# Fitting an antibody to coenzyme PQQ synthesis protein D

The site on this archaeal coenzyme PQQ synthesis protein D posed a mixed chemical problem. Its helices carried valines and leucines among glutamates and glutamines, while a nearby strand held a tyrosine and a lysine. A binder had to cover greasy surface without leaving polar groups cut off from both water and partners.

Target sequence: MGEEKRLSKRGWVTQSPEGDLLLVNDKGTAYKVSESVVAVWNIFEDKTVEEVVNEIASQVDVDINELREVVKQLTSQLQEAELLA

Starting antibody Fv: VH: EVQLVQSGAEVKKPGASVKVSCKASGYTFTNDYAHWVRQAPGQGLEWIGGINVDSGSTKYRQKFQGRVTMTADTSTSTVYMELSSLRSEDTAVYYCARESGNYLYLVNEEPEEVWGQGTLVTVSS VL: DVQVTQSPSSLSASVGDRVTITCRSSQSVNLKNLFADLSWYLHKPGKAPQLLIYEASKRASGVPDRFSGSGSGTDFTLTISSLQPEDFATYYCMQERLRRGTFGQGTKVEIK

Backbone model:
Amino acid sequence: MGEEKRLSKRGWVTQSPEGDLLLVNDKGTAYKVSESVVAVWNIFEDKTVEEVVNEIASQVDVDINELREVVKQLTSQLQEAELLA
Amino acid sequence: EVQLVQSGAEVKKPGASVKVSCKASGYTFTNDYAHWVRQAPGQGLEWIGGINVDSGSTKYRQKFQGRVTMTADTSTSTVYMELSSLRSEDTAVYYCARESGNYLYLVNEEPEEVWGQGTLVTVSS
Amino acid sequence: DVQVTQSPSSLSASVGDRVTITCRSSQSVNLKNLFADLSWYLHKPGKAPQLLIYEASKRASGVPDRFSGSGSGTDFTLTISSLQPEDFATYYCMQERLRRGTFGQGTKVEIK
Repeated sequence: MGEEKRLSKRGWVTQSPEGDLLLVNDKGTAYKVSESVVAVWNIFEDKTVEEVVNEIASQVDVDINELREVVKQLTSQLQEAELLA
Repeated sequence: EVQLVQSGAEVKKPGASVKVSCKASGYTFTNDYAHWVRQAPGQGLEWIGGINVDSGSTKYRQKFQGRVTMTADTSTSTVYMELSSLRSEDTAVYYCARESGNYLYLVNEEPEEVWGQGTLVTVSS
Repeated sequence: DVQVTQSPSSLSASVGDRVTITCRSSQSVNLKNLFADLSWYLHKPGKAPQLLIYEASKRASGVPDRFSGSGSGTDFTLTISSLQPEDFATYYCMQERLRRGTFGQGTKVEIK
């Protein structure tokens, strides 16, 4: 049994000149993202993945098991991109 | 130049299984999602299912649940779809597709979707 | 599973015509709905499908300006502003939600 890791967002959100939504990490690397990605990233303020999944599921009508899988994948990518720590 | 190369055409009897491969050529898989689509003669495109290449997690259209298995081998950059208990209605061209780069959730390049050339599977008595 | 219905099932048109194809989903697809996407594809016999539009309105790399997508919620539209000879094909919308895909039945665009 692993410990639940608590994560907080890093970096900031902006737009490209073409209107694309961007998350930029503290090193200045920019990633094009959807509104959904930004919404999830904003929820991460000293939270575990499960807390974030439950918060989203309380507000949006989705299958929680499918949501959890997506949030886990997204979290891993945000951590690799230094947008969560 | 990025390509997905699928295995060759198959002819099968009803009740048999078929396993179609789809190998990335020209680069290593960098997104973690691939999916399979088919088109039977005179029919439209039909989504079969998809696989998260890194975790092995799969999602299948309900009508294929129990008959389809999708797997990935990252060491060979290949994904597979196996369809069992074949019927004549399964005669179709089967396509694999994937998103290149880190398109899944975070993209630092323009997204690109790549398709294999298709694999004809014929199921006949 | 989500149901996706296209209209019309087929149409006849001439080079230079404006063509409009619609797609209706039984479940809402919305930029505010988490992890939902609506895409448009072009498919010709003997060739792999080609992505034209993703996220309802964004053109894929290399797709000409004459193709545009619009819509939200349950109703979406693909417009070809001036049909070219290479555009005679079957067009599909596809809804993806939480990585599950569903194609519409297709719209065949034929030369008149």

None of these antibodies was made or assayed, so all structures and binding effects are predictions. Residues are numbered sequentially along each chain, not by an antibody convention. Each trial was built on and compared with the best design so far, called the reference. The first reference was the starting antibody, which could not be placed reliably on the target.

## Trial 1: heavy-chain L104V + light-chain D37S + R97K

Heavy-chain L104V + light-chain D37S + R97K ranked about the same as the reference and was not kept. The mutations shortened a hydrophobic side chain in CDR-H3, removed a charge from CDR-L1 and exchanged basic residues in CDR-L3. The pose remained uncertain, leaving no contacts to interpret.

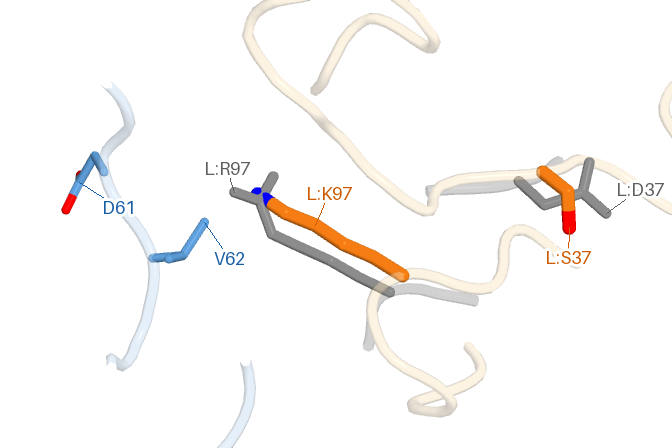
Light-chain R97K and D37S are shown with target D61 and V62, with old side chains gray, new ones orange and target residues blue. Dashes in these pictures mark polar contacts in a single prediction; the text goes by what most predictions agree on, which may be fewer bonds.

## Trial 2: light-chain L34H + R100K

Light-chain L34H + R100K ranked worse and was dropped. Histidine made a CDR-L1 position more polar, while lysine preserved a positive charge in CDR-L3. Neither design had a dependable pose to explain the decline.

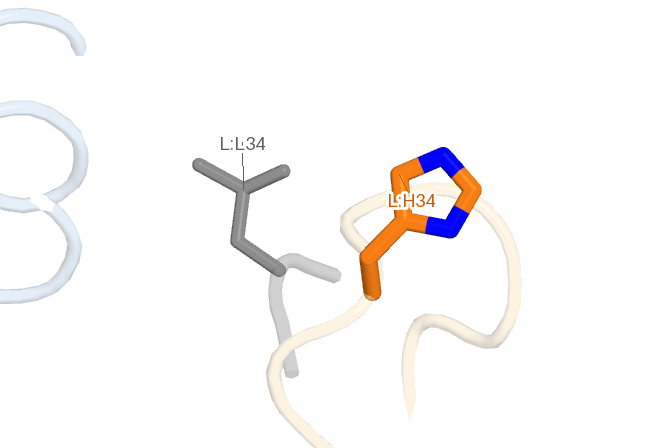
Light-chain L34H is shown with the old binder overlaid on the new pose and no target residue near enough to draw.

## Trial 3: heavy-chain L104V + E110P

With heavy-chain L104V + E110P, the design ranked far better and became the reference. A pose could now be read, although heavy-chain V104 only grazed target Q77 and heavy-chain P110 made no lasting contact. Proline restricts the backbone, so a change in CDR-H3 shape was plausible, but neither mutation was tested alone.

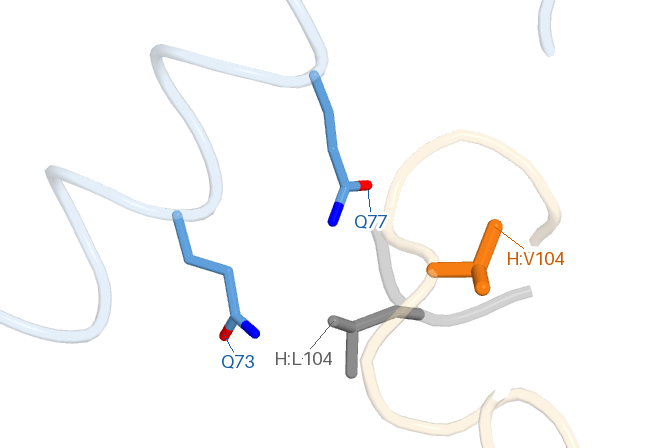
Heavy-chain L104V is shown with target Q73 and Q77.

## Trial 4: heavy-chain L106W + light-chain L98H

Heavy-chain L106W + light-chain L98H was predicted to bind far worse and was discarded. The heavy-chain leucine had rested against target Y31, Q77 and L78, and the light-chain leucine against target V62 and E66. With a bulky indole and a polar imidazole in their places, the antibody no longer docked reliably. Either might have spoiled a close fit.

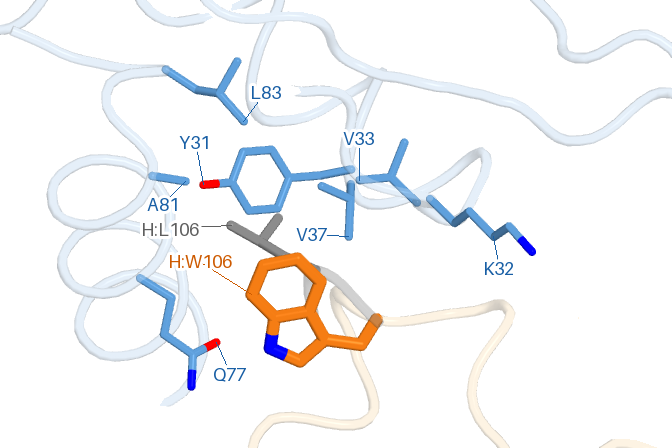
Heavy-chain L106W appears among target residues including Y31, V33 and Q77.

## Trial 5: heavy-chain Y105F + light-chain F35Y

Heavy-chain Y105F + light-chain F35Y, which removed one ring hydroxyl and added another, ranked worse, so the reference stood. Heavy-chain F105 kept the tyrosine's contacts with target V37, Q73, L74 and Q77, and also reached V70. Light-chain residue 35 moved from target V70 to V60 and V62. Meanwhile, heavy-chain N108 lost its hydrogen bonds to the backbone of target K32 and V33, a cost that may have outweighed the new packing.

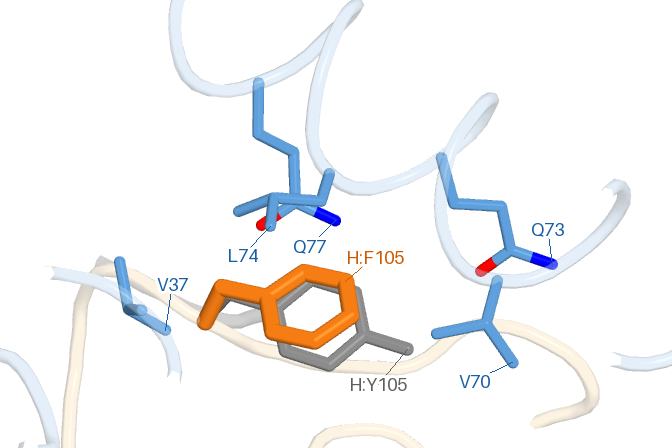
Heavy-chain Y105F is shown with target V37, V70, Q73, L74 and Q77.

## Trial 6: heavy-chain N108Q

On its own, heavy-chain N108Q ranked worse and was set aside. The asparagine had lain along target K32, V33 and S34, hydrogen bonding to the backbone of the first two. Glutamine instead leaned on target Y31. Its extra methylene apparently did not suit that arrangement, and a new hydrogen bond from heavy-chain S57 to target E69 did not compensate.

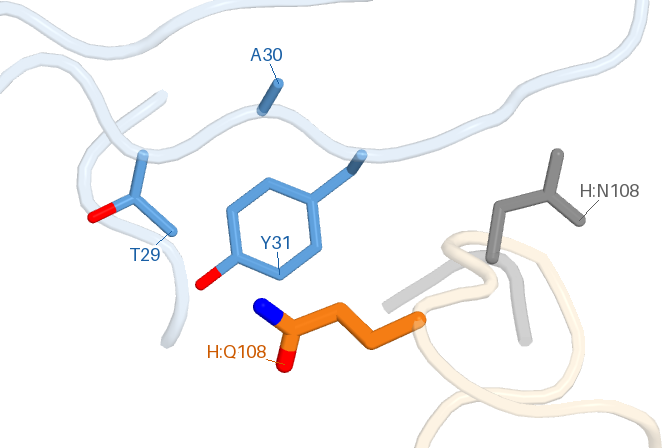
Heavy-chain N108Q is shown with target T29, A30 and Y31, the old binder overlaid on the new pose.

## Trial 7: heavy-chain G101N

Heavy-chain G101N was predicted to bind better and was carried forward. Neither residue held a steady contact with the target, and heavy-chain Y105 lost its packing against target V37, so contacts did not explain the gain. Replacing a flexible glycine may have favored a different CDR-H3 conformation.

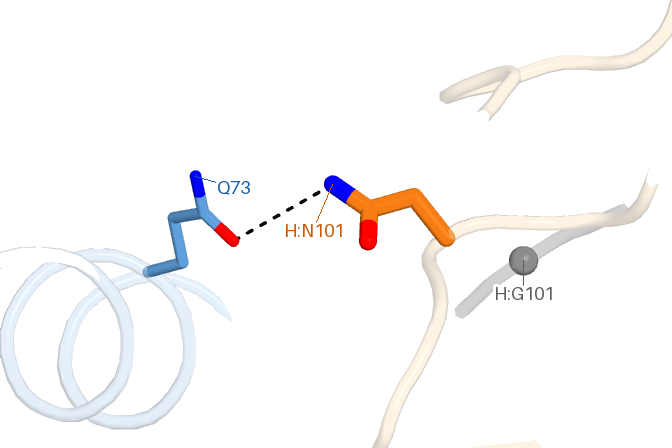
Heavy-chain G101N is shown with target Q73, the old binder overlaid on the new pose.

## Trial 8: heavy-chain Y103L + Y105F + P110E

Heavy-chain Y103L + Y105F + P110E ranked better, and all three mutations entered the reference. Within CDR-H3, residue 103 kept its backbone hydrogen bond to target Q77, residue 105 only brushed target K32 before and after, and residue 110 still had no steady partner. These unchanged contacts left the gain unexplained, although the proline was evidently dispensable here.

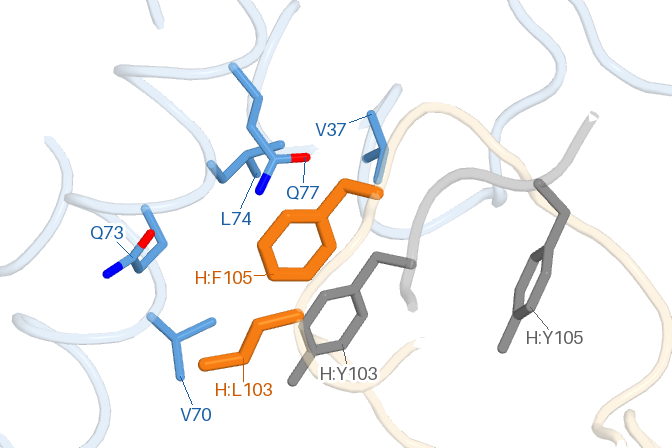
Heavy-chain Y105F and Y103L are shown with target V37, V70, Q73, L74 and Q77, the old binder overlaid on the new pose.

## Trial 9: light-chain F35W

The single mutation light-chain F35W ranked far worse and was rejected. Phenylalanine had nestled against target S36, V40, V70 and L74, spanning two helices. Tryptophan kept the backbone hydrogen bond to target S36 but traded packing on S36 and V40 for V37. The larger ring probably fitted this hydrophobic patch less well.

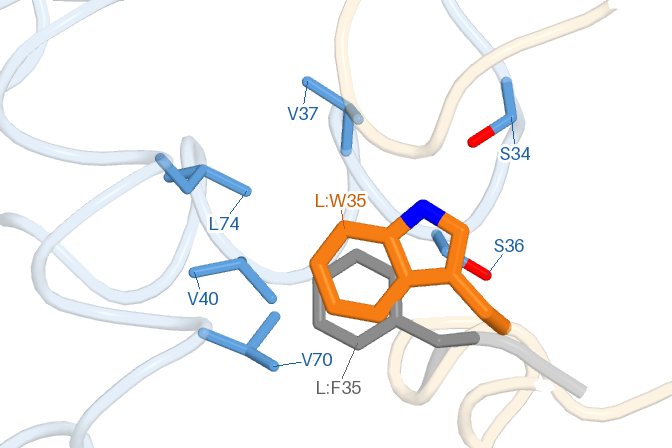
Light-chain F35W appears among target residues including S36, V37, V40, V70 and L74.

## Trial 10: heavy-chain K59Y + light-chain R100N

Predicted binding was far worse with heavy-chain K59Y + light-chain R100N, and neither was kept. Both original residues, in CDR-H2 and CDR-L3 respectively, had formed salt bridges with target E66. Tyrosine still lay against that glutamate but could not balance its charge, and asparagine lost contact. Removing both positive partners was the likely cause.

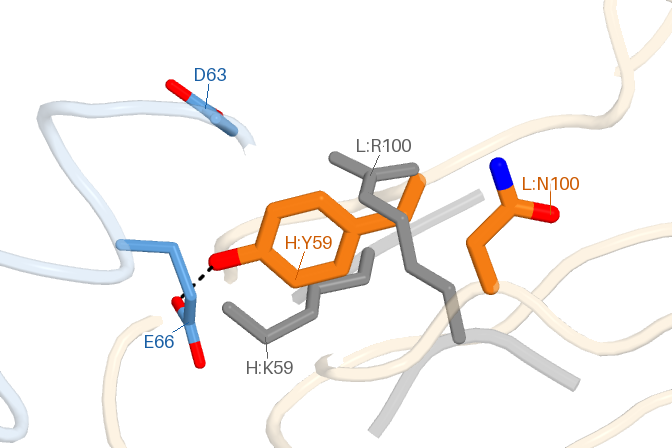
Heavy-chain K59Y and light-chain R100N are shown with target D63 and E66.

## Trial 11: heavy-chain F105D + light-chain R100E

Heavy-chain F105D + light-chain R100E ranked far worse, leaving the reference unchanged. The aspartate gained a backbone-to-backbone hydrogen bond with target K32, but the light-chain charge reversal removed a salt bridge to target E66. Light-chain K58 also came close to the like-charged target K32. Poorer electrostatics offered one explanation, though losing the aromatic ring could have contributed.

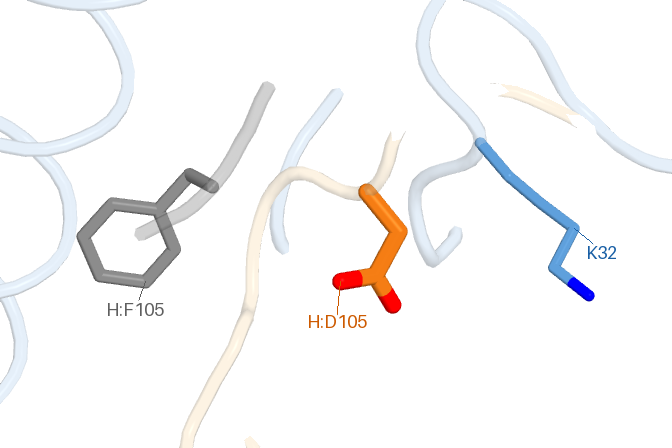
Heavy-chain F105D is shown with target K32, the old binder overlaid on the new pose.

## Trial 12: heavy-chain N108E

Heavy-chain N108E was predicted to bind far worse and was dropped. By now the asparagine had no steady target contact, and glutamate merely skimmed target K32 without forming a salt bridge. Heavy-chain F105 and L106 even gained packing on target Q77 and L78, respectively, so contacts did not account for the result. Since glutamine had also ranked worse, the loop may have preferred a shorter side chain here.

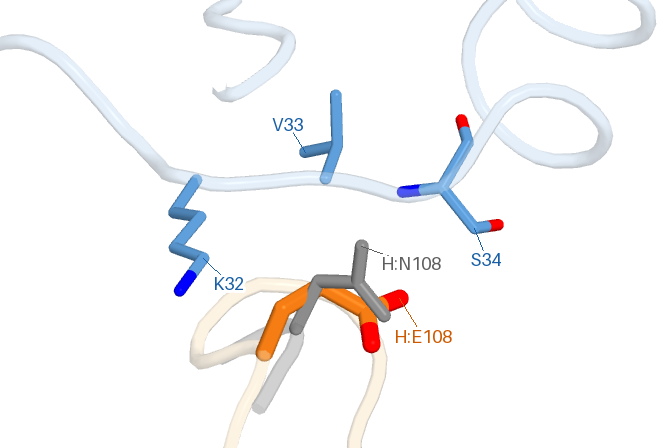
Heavy-chain N108E is shown with target K32, V33 and S34.

## Trial 13: heavy-chain V104L + light-chain N30D

Heavy-chain V104L + light-chain N30D ranked better and became the reference. Where valine had scarcely reached target Q77, the restored leucine settled against Y31, V33, Q77 and L78. Heavy-chain F105 also gained packing on target K32, as did light-chain R100 on target E66. Light-chain residue 30 had no steady contact in either form. Leucine's longer reach was the more visible explanation, but it was not isolated.

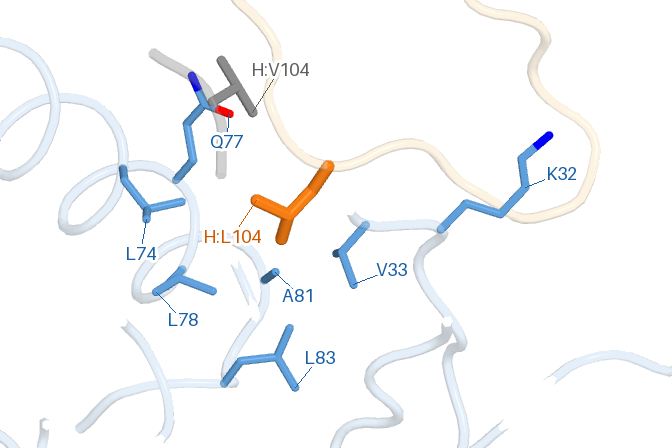
Heavy-chain V104L is shown with target residues including V33, Q77 and L78, the old binder overlaid on the new pose.

## Trial 14: heavy-chain N31E + N102H

The pair heavy-chain N31E + N102H ranked worse and was not retained. Both asparagines had lightly touched target Q77; the histidine still did, while the CDR-H1 glutamate did not. The cost may have been indirect, because packing was lost between heavy-chain L104 and target Q77, and between light-chain R100 and target E66.

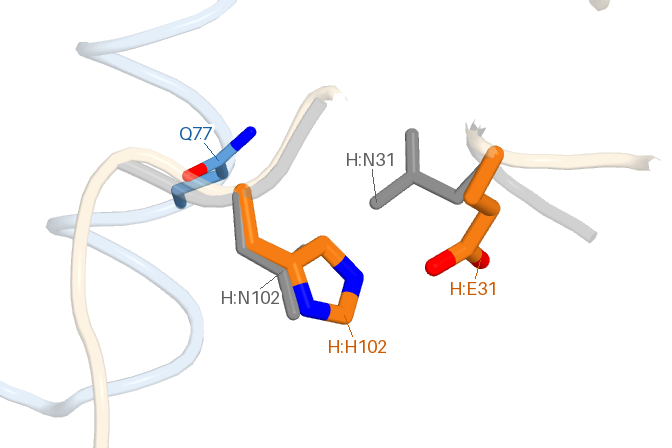
Heavy-chain N102H and N31E are shown with target Q77.

## Trial 15: heavy-chain N102Y + L104F

Heavy-chain N102Y + L104F ranked far worse and was discarded. Tyrosine made fuller contact with target Q77, but phenylalanine gave up the leucine's packing and only glanced off target Y31 and K32. Heavy-chain V107 and E109 lost their backbone hydrogen bonds to target K32, and light-chain R97 lost its bond to target D61. The added bulk probably displaced CDR-H3.

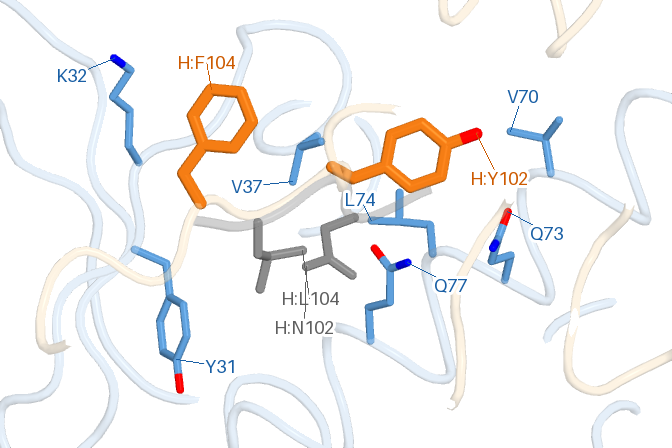
Heavy-chain L104F and N102Y appear among target residues including Y31, K32 and Q77.

## Trial 16: heavy-chain L106Q + light-chain R97Y

With heavy-chain L106Q + light-chain R97Y, the antibody was predicted to bind far worse, and the reference stood. Leucine had packed against target Y31, whereas polar glutamine made only faint contact there. Arginine had hydrogen bonded to the backbone of target D61 and lain against V62, both of which tyrosine merely brushed. Light-chain L98 also lost target L67, suggesting that both ends of the interface had loosened.

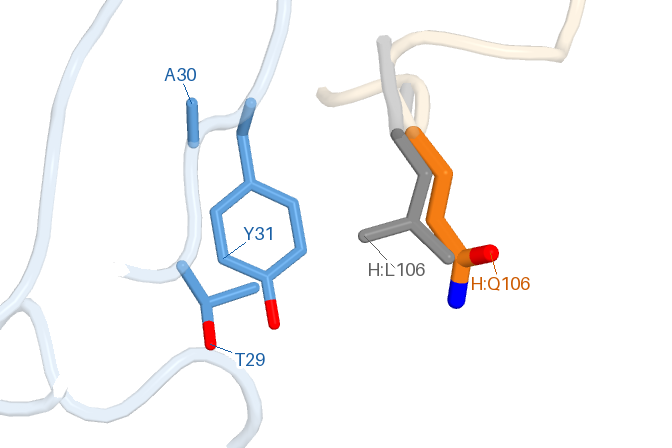
Heavy-chain L106Q is shown with target T29, A30 and Y31.

## Trial 17: heavy-chain F105Y + light-chain L34V

Heavy-chain F105Y + light-chain L34V ranked better, and both were carried forward. Tyrosine kept the phenylalanine's packing and backbone pairing with target K32. The smaller light-chain residue moved from target S36 and I56 to V60 and V62. Nearby, light-chain K32 gained a salt bridge to target E35 and a backbone hydrogen bond to target S36. A better seating of CDR-L1 seemed likely, though the two mutations were not separated.

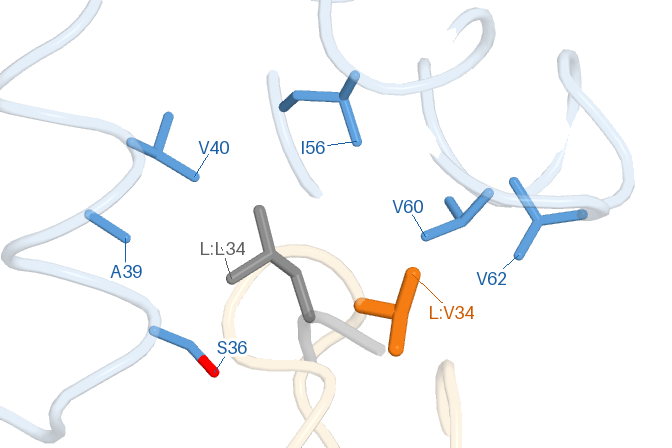
Light-chain L34V appears among target residues including S36, I56, V60 and V62.

## Trial 18: heavy-chain N101E

Heavy-chain N101E ranked about level with the reference and was not adopted. A backbone hydrogen bond to target Q77 gave way to a hydrogen bond to target Q73. Light-chain F35 gained packing on target L67, while light-chain K32 lost its salt bridge to target E35. These changes may have roughly cancelled.

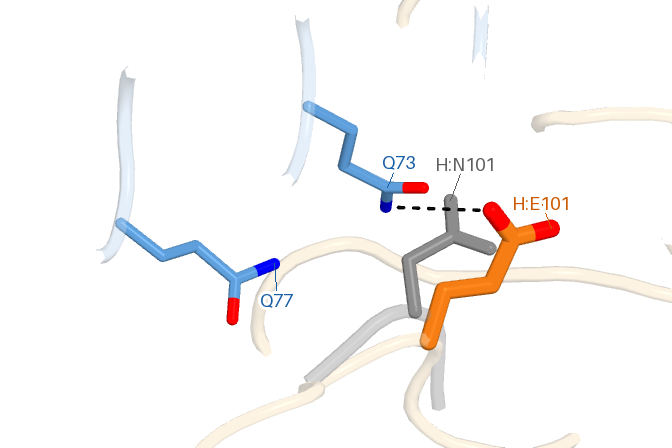
Heavy-chain N101E is shown with target Q73 and Q77.

## The final design

The best design came from trial 17 and ranked far better than the start, with a confidently predicted interface. Its net mutations were heavy-chain G101N + Y103L and light-chain N30D + L34V, since heavy-chain positions 104, 105 and 110 had returned to their original residues.

Final sequence: VH: EVQLVQSGAEVKKPGASVKVSCKASGYTFTNDYAHWVRQAPGQGLEWIGGINVDSGSTKYRQKFQGRVTMTADTSTSTVYMELSSLRSEDTAVYYCARESNNLLYLVNEEPEEVWGQGTLVTVSS VL: DVQVTQSPSSLSASVGDRVTITCRSSQSVDLKNVFADLSWYLHKPGKAPQLLIYEASKRASGVPDRFSGSGSGTDFTLTISSLQPEDFATYYCMQERLRRGTFGQGTKVEIK

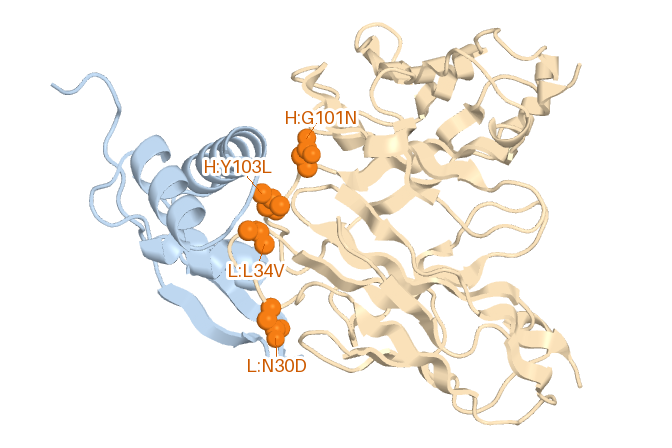
The final complex is shown with the target pale blue, the binder pale orange and side chains that differ from the start as orange spheres.

## What this target wants from a binder

The predictions favored hydrophobic side chains of closely matched size. Heavy-chain L103, L104 and L106 together covered target Y31, L74, Q77 and L78. Light-chain F35 lay against target V40, V70 and L74, while light-chain V34 and L98 covered the region of target V60, V62 and L67.

Around this packing, they favored backbone hydrogen bonds and complementary charges. Target Q77 bonded to the backbone of heavy-chain N101 and L103. Target K32 bonded to the backbone of heavy-chain Y105, V107 and E109, and paired with heavy-chain E110. The acidic target residues E35, E66 and E69 met light-chain K32, light-chain R100 and heavy-chain K59, respectively. Heavy-chain position 101 preferred asparagine to glycine and tolerated glutamate, while position 105 accommodated phenylalanine or tyrosine.

The clearest predicted changes to avoid were tryptophan at light-chain 35 and glutamine or glutamate at heavy-chain 108, each tested alone. Combined mutations argued less directly against an aromatic ring at heavy-chain 104, a bulky or polar replacement for heavy-chain L106, and giving up light-chain R100 opposite target E66.